Interviewer: The target is Migration and invasion enhancer 1, from Nematocera.

Target sequence: MSQREELNQKPHVDIEYCNVCNSKPQCLELAGLIREQIPEAEVVCRTGRRGSFEVQINDTLVHSKLSSLAFPRYEEVVQNVRNARDGLPVNKVTEQPITDCVVQ

Starting binder sequence: NNQNLEKLSQRERKRQLQMVAMILMNMIFFYEDNGLHQYIPDTRRLHGEIMRAMAGKVSAAQLRRFKRMWERLMQRAMRVMALLNQ

Computed backbone of the complex, before any changes:
């Protein structure tokens, strides 16, 4: 019998999203990206307030659409989850620009 | 960055407008929830223009105009939000 592991600090990611805004696809996309790169992370997409897309990592709010009126840059969210996994600080992410192409 | 709008595919132009439309609905929700109905008509008008444009081909000129209008509305919304959070 293998011994069950008693210690592992897994990042917990909570994403509150707006159902009536049809933001569930954005939540699932971000959750999928997190799970792909940090498989040990626990990621929850849950419905919440109108206009929301609020990302918390281990109870630290790293992005608020309610206060920024923008979606987060997903790659910065993923980096923060990686930081949390590695015991490093998490920080607020920058907003996703509507005009960015993946160039340069 | 805005100088390269001519090179964007139709798919990318529409993706950007879909994001703009979502954010405009967020502005409307914010205004409704705070009783700030005076800001809703022009926000709703831009949203409708964008939704109609996405039904056809989106020119670079249209995309540039929509982005300029959105930026003005975003700056207003952020100023109003900051005042309410004081």
């Amino acid at each position: 019998m293998s011994q069950r592991e008693e210690l592992n600090q897994k990042p917990h990611v909570d994403i509150e999203y707006c159902n009536v805004c049809n933001s569930k696809p954005q939540c699932l996309e971000l959750a999928g990206l997190i799970r792909e790169q940090i498989p040990e992370a626990e990621v929850v997409c849950r419905t919440g307030r109108r206009g929301s897309f609020e990302v918390q990592i281990n109870d630290t709010l790293v992005h608020s659409k309610l206060s920024s009126l923008a979606f987060p840059r997903y790659e910065e969210v993923v980096q923060n989850v990686r930081n949390a996994r590695d015991g490093l600080p998490v920080n607020k992410v920058t907003e996703q620009p509507i005009t960015d192409c993946v160039v340069q | 960055n805005n100088q390269n709008l001519e090179k964007l595919s139709q798919r990318e132009r529409k993706r950007q407008l879909q994001m703009v439309a979502m954010i405009l609905m967020n502005m409307i929700f914010f205004y409704e929830d705070n009783g700030l109905h005076q800001y809703i008509p022009d926000t709703r008008r831009l949203h409708g223009e964008i939704m109609r444009a996405m039904a056809g081909k989106v020119s670079a000129a249209q995309l540039r105009r929509f982005k300029r209008m959105w930026e003005r509305l975003m700056q207003r919304a952020m100023r109003v939000m900051a005042l309410l959070n004081q």

Designer: Every structure and binding outcome here is predicted rather than measured.

Interviewer: The first trial is W70V, in binder helix 4, where the tryptophan rests on target I98. How does affinity compare with the starting binder?

Designer: Predicted affinity is roughly unchanged. Valine still meets I98, which suggests the large ring is dispensable. The start remains the parent sequence, meaning the best design so far, on which each swap is made.

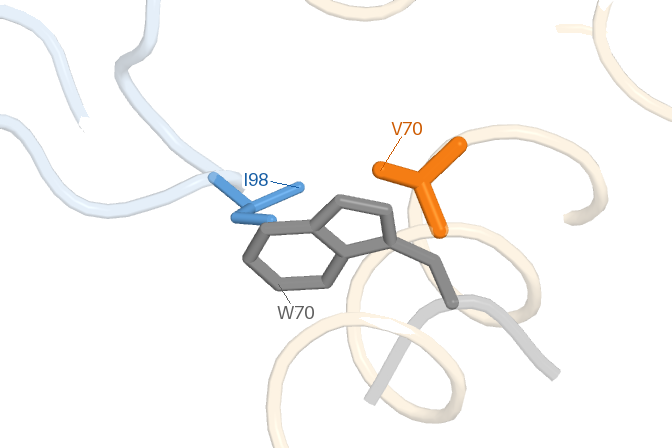
W70V beside target I98, with the old side chain in gray, the new one in orange and the target in blue. In every panel, a dashed line is a polar contact in that particular model; the text counts only contacts that most of the models share.

Interviewer: Binder M78, also in helix 4, lies against target S68. Would M78V disrupt binding?

Designer: Yes, binding is predicted to suffer. The variant has no reliable placement on the target, so its contacts can't be read. Valine is short and branches next to the backbone, which may cost reach or helix stability.

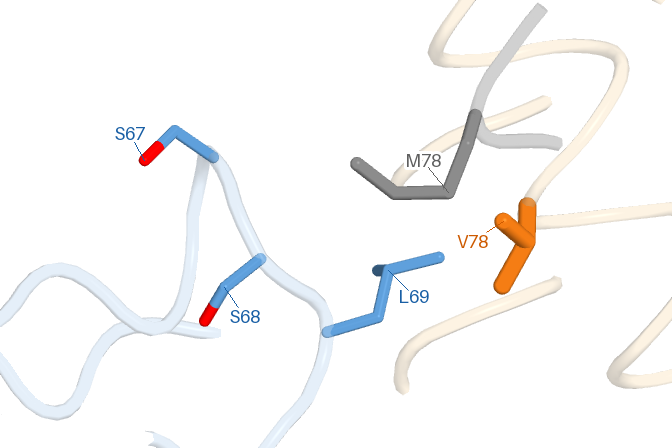
M78V with target S67, S68 and L69.

Interviewer: In binder helix 2, M22 leans on target F71. Is M22S beneficial, detrimental or neutral?

Designer: Strongly beneficial in the prediction, and it enters the parent sequence. Serine keeps the F71 contact and hydrogen bonds to target S23 and K65. The binder also shifts, and its Q18 bonds to the backbone of target N22. A small hydroxyl group probably suits this partly polar spot better than a long, greasy chain.

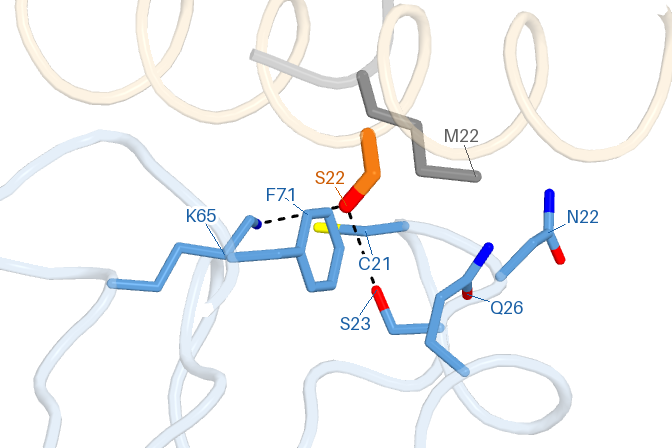
M22S among target N22, S23, K65 and F71.

Interviewer: Imagine changing the parent sequence only by M25K, at a helix 2 methionine touching target C21. What happens to affinity?

Designer: It is predicted to be far lower. Lysine only grazes target V20 and C21. The likely problem is that a charged group replaces a nonpolar contact with nothing to pair with.

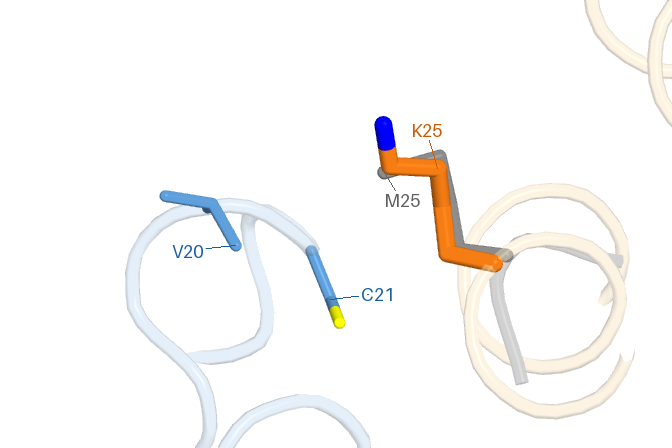
M25K next to target V20 and C21.

Interviewer: Binder F29, a turn further along, covers target V20, C21, R50 and G51. Would F29H disrupt binding?

Designer: Yes, severely, according to the prediction. No dependable bound arrangement emerges. My inference is that histidine's smaller, more polar ring is a poor substitute for a broad hydrophobic face.

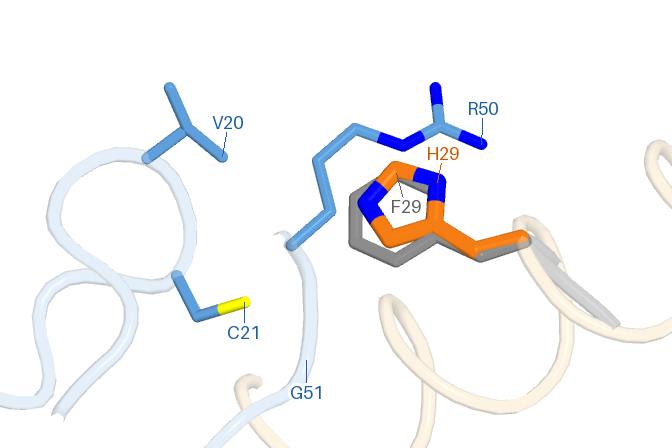
F29H laid onto the parent sequence's pose, with target V20, C21, R50 and G51.

Interviewer: And which label fits F29V, replacing that same ring?

Designer: Detrimental, by a large predicted margin. Valine retains only target R50, and binder K67 loses its contact with target T99. Being hydrophobic seems insufficient here: both swaps suggest the side chain must also be large enough to span the patch.

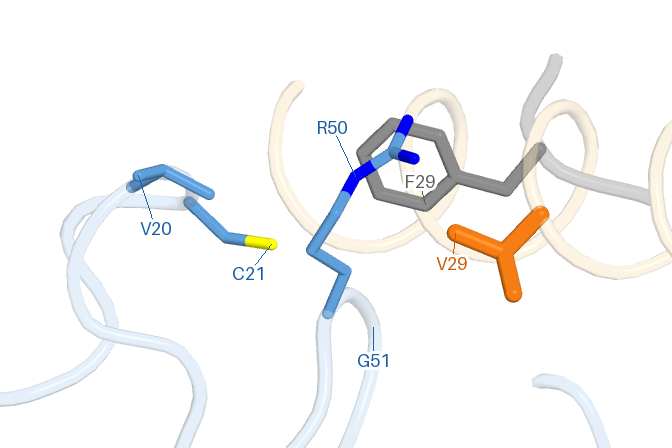
F29V with target V20, C21, R50 and G51.

Interviewer: Binder M19, in helix 2, sits against target F71. How would affinity compare with M19E?

Designer: The expected affinity is lower. Glutamate still touches F71, so the contacts alone don't explain it. Partly burying a negative charge against an aromatic ring may be the cost.

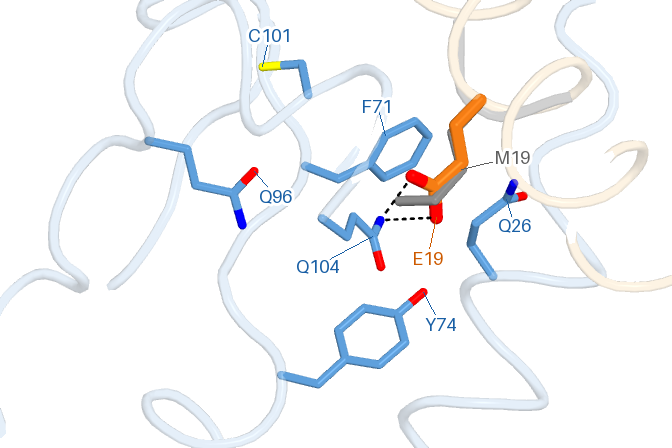
M19E near target Q26, F71 and Q96.

Interviewer: Would L63M, at a helix 4 leucine in contact with target V102, interfere with binding?

Designer: No, predicted binding looks undisturbed. Methionine makes no consistent contact with the target, so the V102 contact probably contributes little. A tie leaves the parent sequence as it is.

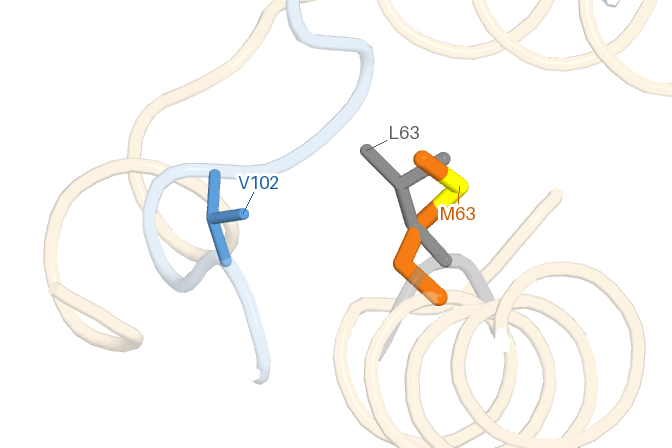
L63M beside target V102.

Interviewer: Binder M74, in helix 4, rests on target L69. How would you label M74R?

Designer: Beneficial, as modelled, so it joins M22S in the parent sequence. Arginine still lies on L69, hydrogen bonds to the backbone of target S68 and L69, and forms a salt bridge with target E95. Its long stem appears to do methionine's job while its charged tip reaches polar partners.

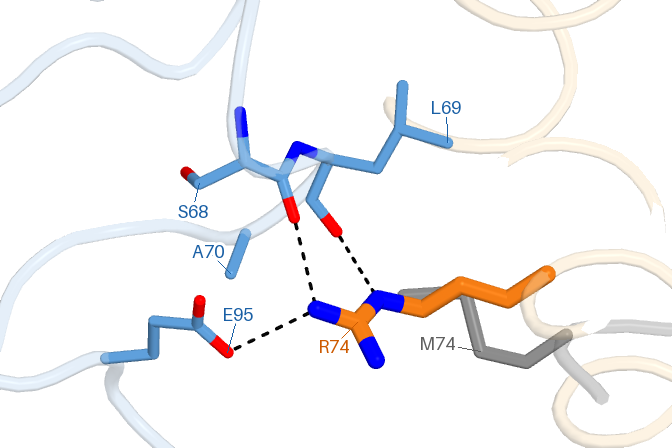
M74R with target S68, L69, A70 and E95.

Interviewer: Binder L5, in helix 1, has no lasting contact with the target. Where does L5Y leave affinity?

Designer: About level in the prediction, and it isn't kept. Tyrosine just brushes target D100, probably too far out on the edge to matter.

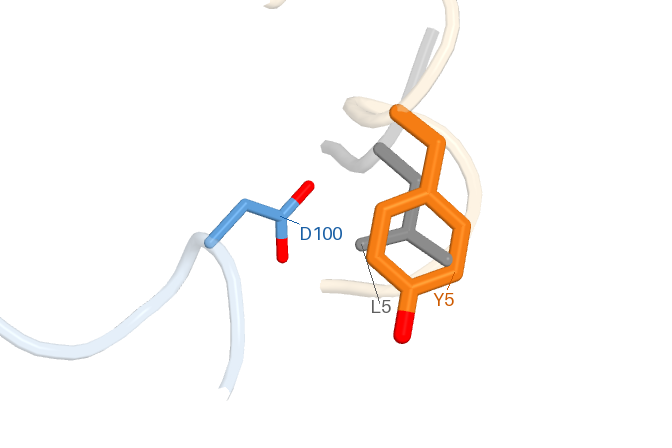
L5Y near target D100.

Interviewer: Binder S22 bonds to target S23 and K65 and touches F71. Would S22P disrupt binding?

Designer: Yes, computed binding is weaker. Proline touches F71 and bonds to K65 through its backbone, but the hydroxyl's bonds are gone, and binder Q18 lets go of target N22 and Q26. Small size alone seems insufficient, and proline may also strain the helix.

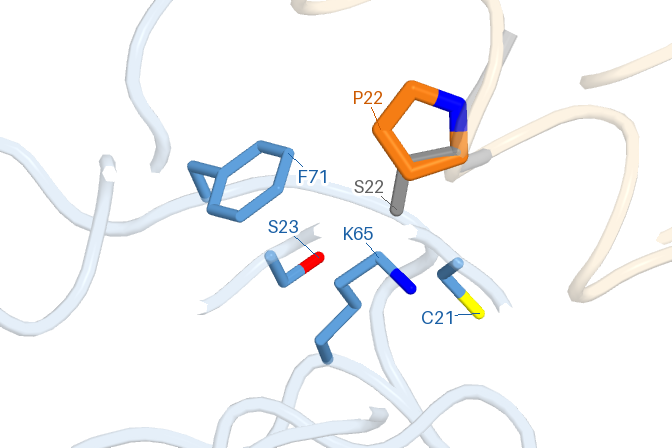
S22P among target C21, S23, K65 and F71.

Interviewer: In the current parent sequence, M19 touches target Q26, F71 and Q96. Is M19Y helpful, harmful or neutral?

Designer: It is predicted to be very harmful. Tyrosine bonds to the backbone of target F71 and Q96 and lies against F71 and I98. However, binder Q18 loses its bonds to target N22 and Q26, and binder S22 its bond to target S23. The rigid ring may make its own contacts at its neighbours' expense. With glutamate also losing, a flexible, nonpolar chain seems preferred.

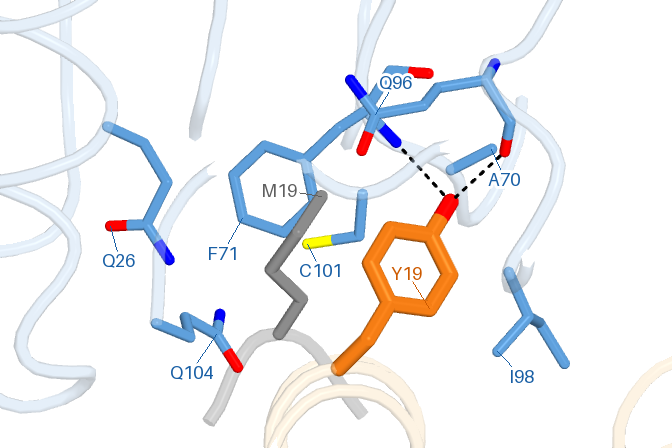
M19Y with target Q26, F71, Q96 and I98.

Interviewer: Suppose the only difference is I23L, where the helix 2 isoleucine meets target L69 and F71. How does affinity compare?

Designer: Predicted affinity drops. Leucine keeps those partners and adds target K65, A70 and I98, while binder R74 stops resting on L69. The contacts give no clear explanation, though leucine's different shape may crowd the arginine.

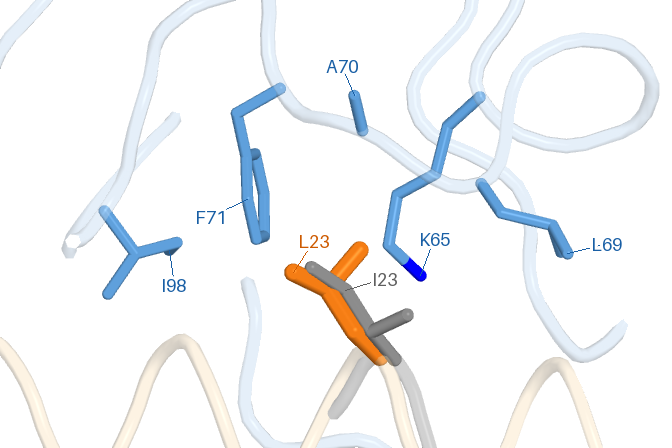
I23L among target K65, L69, A70, F71 and I98.

Interviewer: Binder N26, in helix 2, hydrogen bonds to target K65 and the G51 backbone, and lies against both residues and L69. Would N26S disrupt binding?

Designer: No, it is predicted to enhance binding, and the parent sequence takes it on. Serine keeps those hydrogen bonds while no longer pressing on K65 or L69, and the backbone of binder S22 gains a bond to K65. The smaller residue plausibly does the same polar work with less crowding.

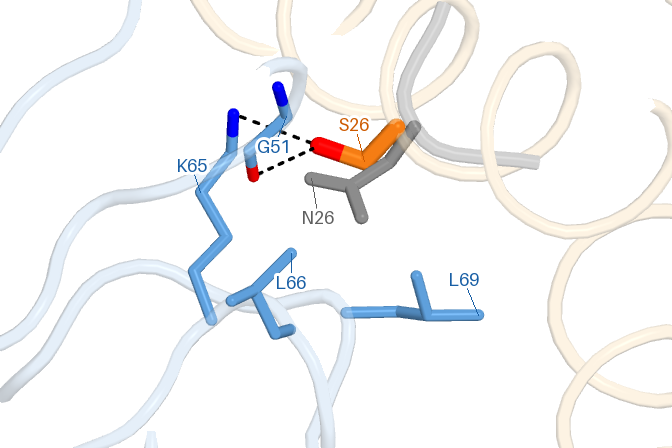
N26S with target G51, K65, L66 and L69.

Interviewer: Binder K67, in helix 4, touches target T99. Which label goes to K67H?

Designer: Neutral, by prediction, so lysine stays. Histidine meets target I98 as well as T99, with no evident benefit. Lysine's charge doesn't appear essential.

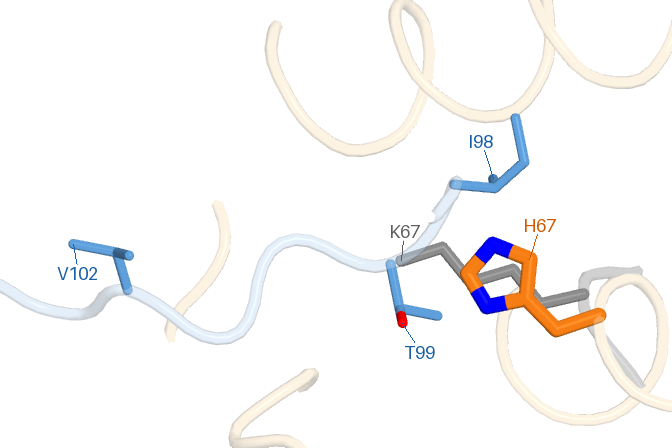
K67H near target I98, T99 and V102.

Interviewer: Binder M78 now contacts target S68 and L69. What affinity would you expect with M78L?

Designer: A comparable one in the prediction, and methionine stays. Leucine preserves both contacts. It is longer than valine and more at home in a helix, which may explain why it is tolerated where valine is not.

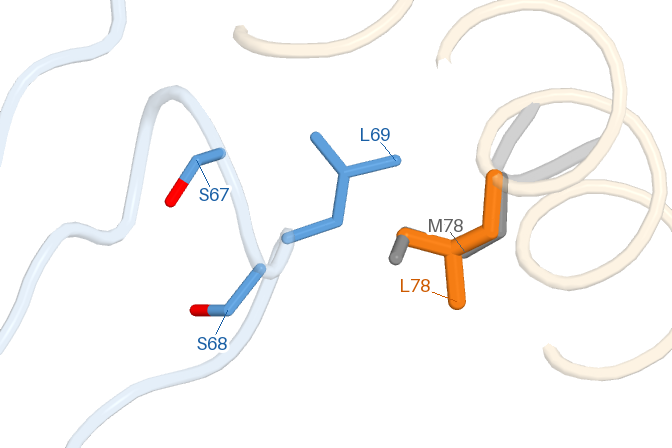
M78L with target S67, S68 and L69.

Interviewer: Binder Q18, in helix 2, bonds to target Q26 and the N22 backbone. Would Q18N upset binding?

Designer: No, modelled binding holds steady, and the parent sequence is unchanged. Asparagine keeps the backbone bond and trades Q26 for the side chain of N22. The shorter amide seems to find an equivalent partner.

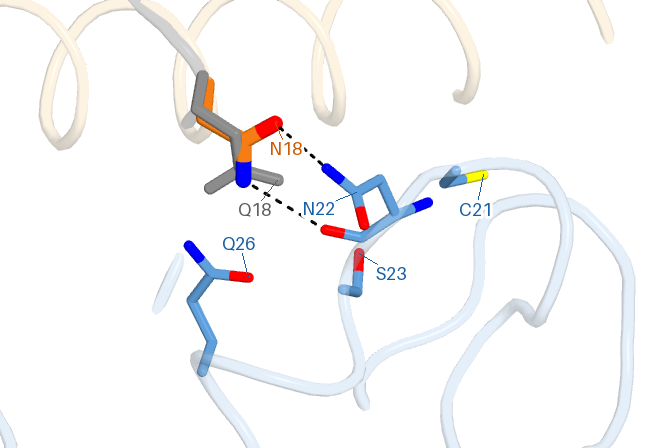
Q18N beside target C21, N22, S23 and Q26.

Interviewer: Binder E32, in helix 2, forms a salt bridge with target R50. Is E32W beneficial, detrimental or neutral?

Designer: The prediction is neutral, so it isn't carried forward. Tryptophan only skims R50. That salt bridge may be expendable because it is exposed to water, or because binder D33 can also pair with R50.

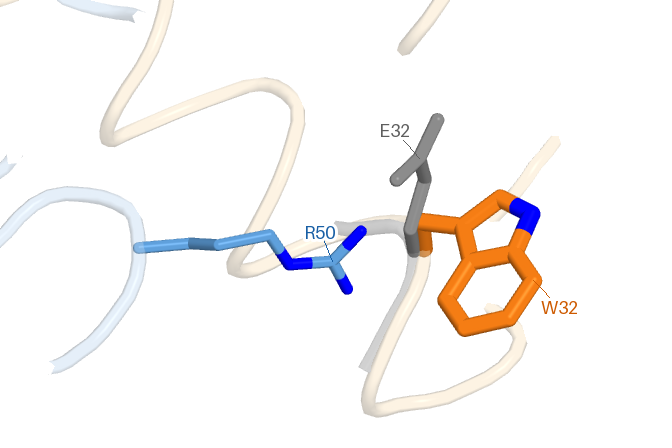
E32W next to target R50.

Interviewer: Picture the parent sequence with V20L, at a helix 2 valine resting on target I98. How does affinity compare?

Designer: Computed affinity is much the same, and valine stays. Leucine also rests on I98, so either aliphatic side chain appears to serve.

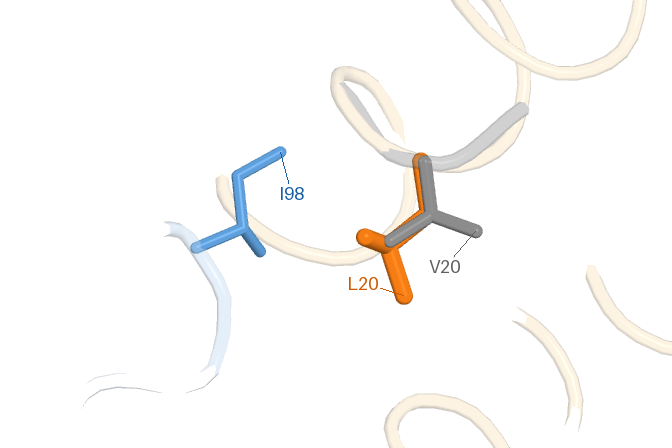
V20L beside target I98.

Interviewer: Which design ranks best overall?

Designer: The one carrying M22S/N26S/M74R. It is predicted to bind far better than the start, and its interface is modelled with confidence.

Its sequence: NNQNLEKLSQRERKRQLQMVASILMSMIFFYEDNGLHQYIPDTRRLHGEIMRAMAGKVSAAQLRRFKRMWERLRQRAMRVMALLNQ

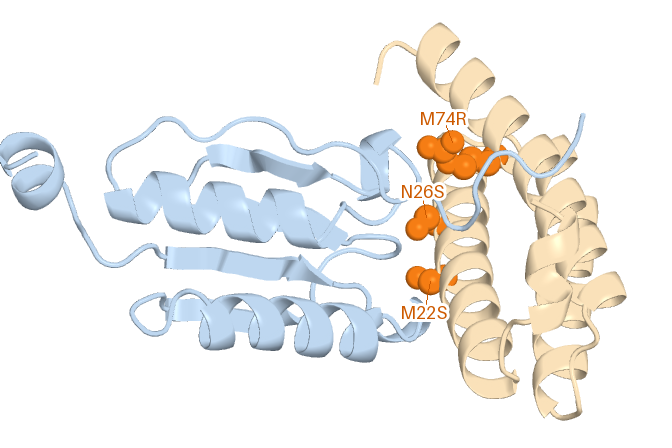
The whole final complex, with the target in pale blue, the binder in pale orange and the M22S/N26S/M74R side chains as orange spheres.

Interviewer: So what does this target want from a binder?

Designer: The predictions favor a helix 2 that combines hydrophobic cover with small polar residues. Binder F29 supplies a broad ring over target V20, C21 and R50, binder M25 covers target C21, and binder M19 and I23 meet target F71 and I98. Between them, serines at binder positions 22 and 26 hydrogen bond around target K65. From helix 4, the predictions favor arginine at 74, reaching target E95 and the backbone of S68 and L69, and methionine or leucine at 78.

Binder positions 5, 18, 20, 32, 63, 67 and 70 each tolerate the one swap tried. The predictions argue against glutamate or tyrosine at 19, lysine at 25, a smaller or more polar residue at 29, methionine or proline at 22, leucine at 23 and valine at 78. Touching more of the target is not enough: they favor side chains that fit their own spot while leaving the polar network around the serines intact.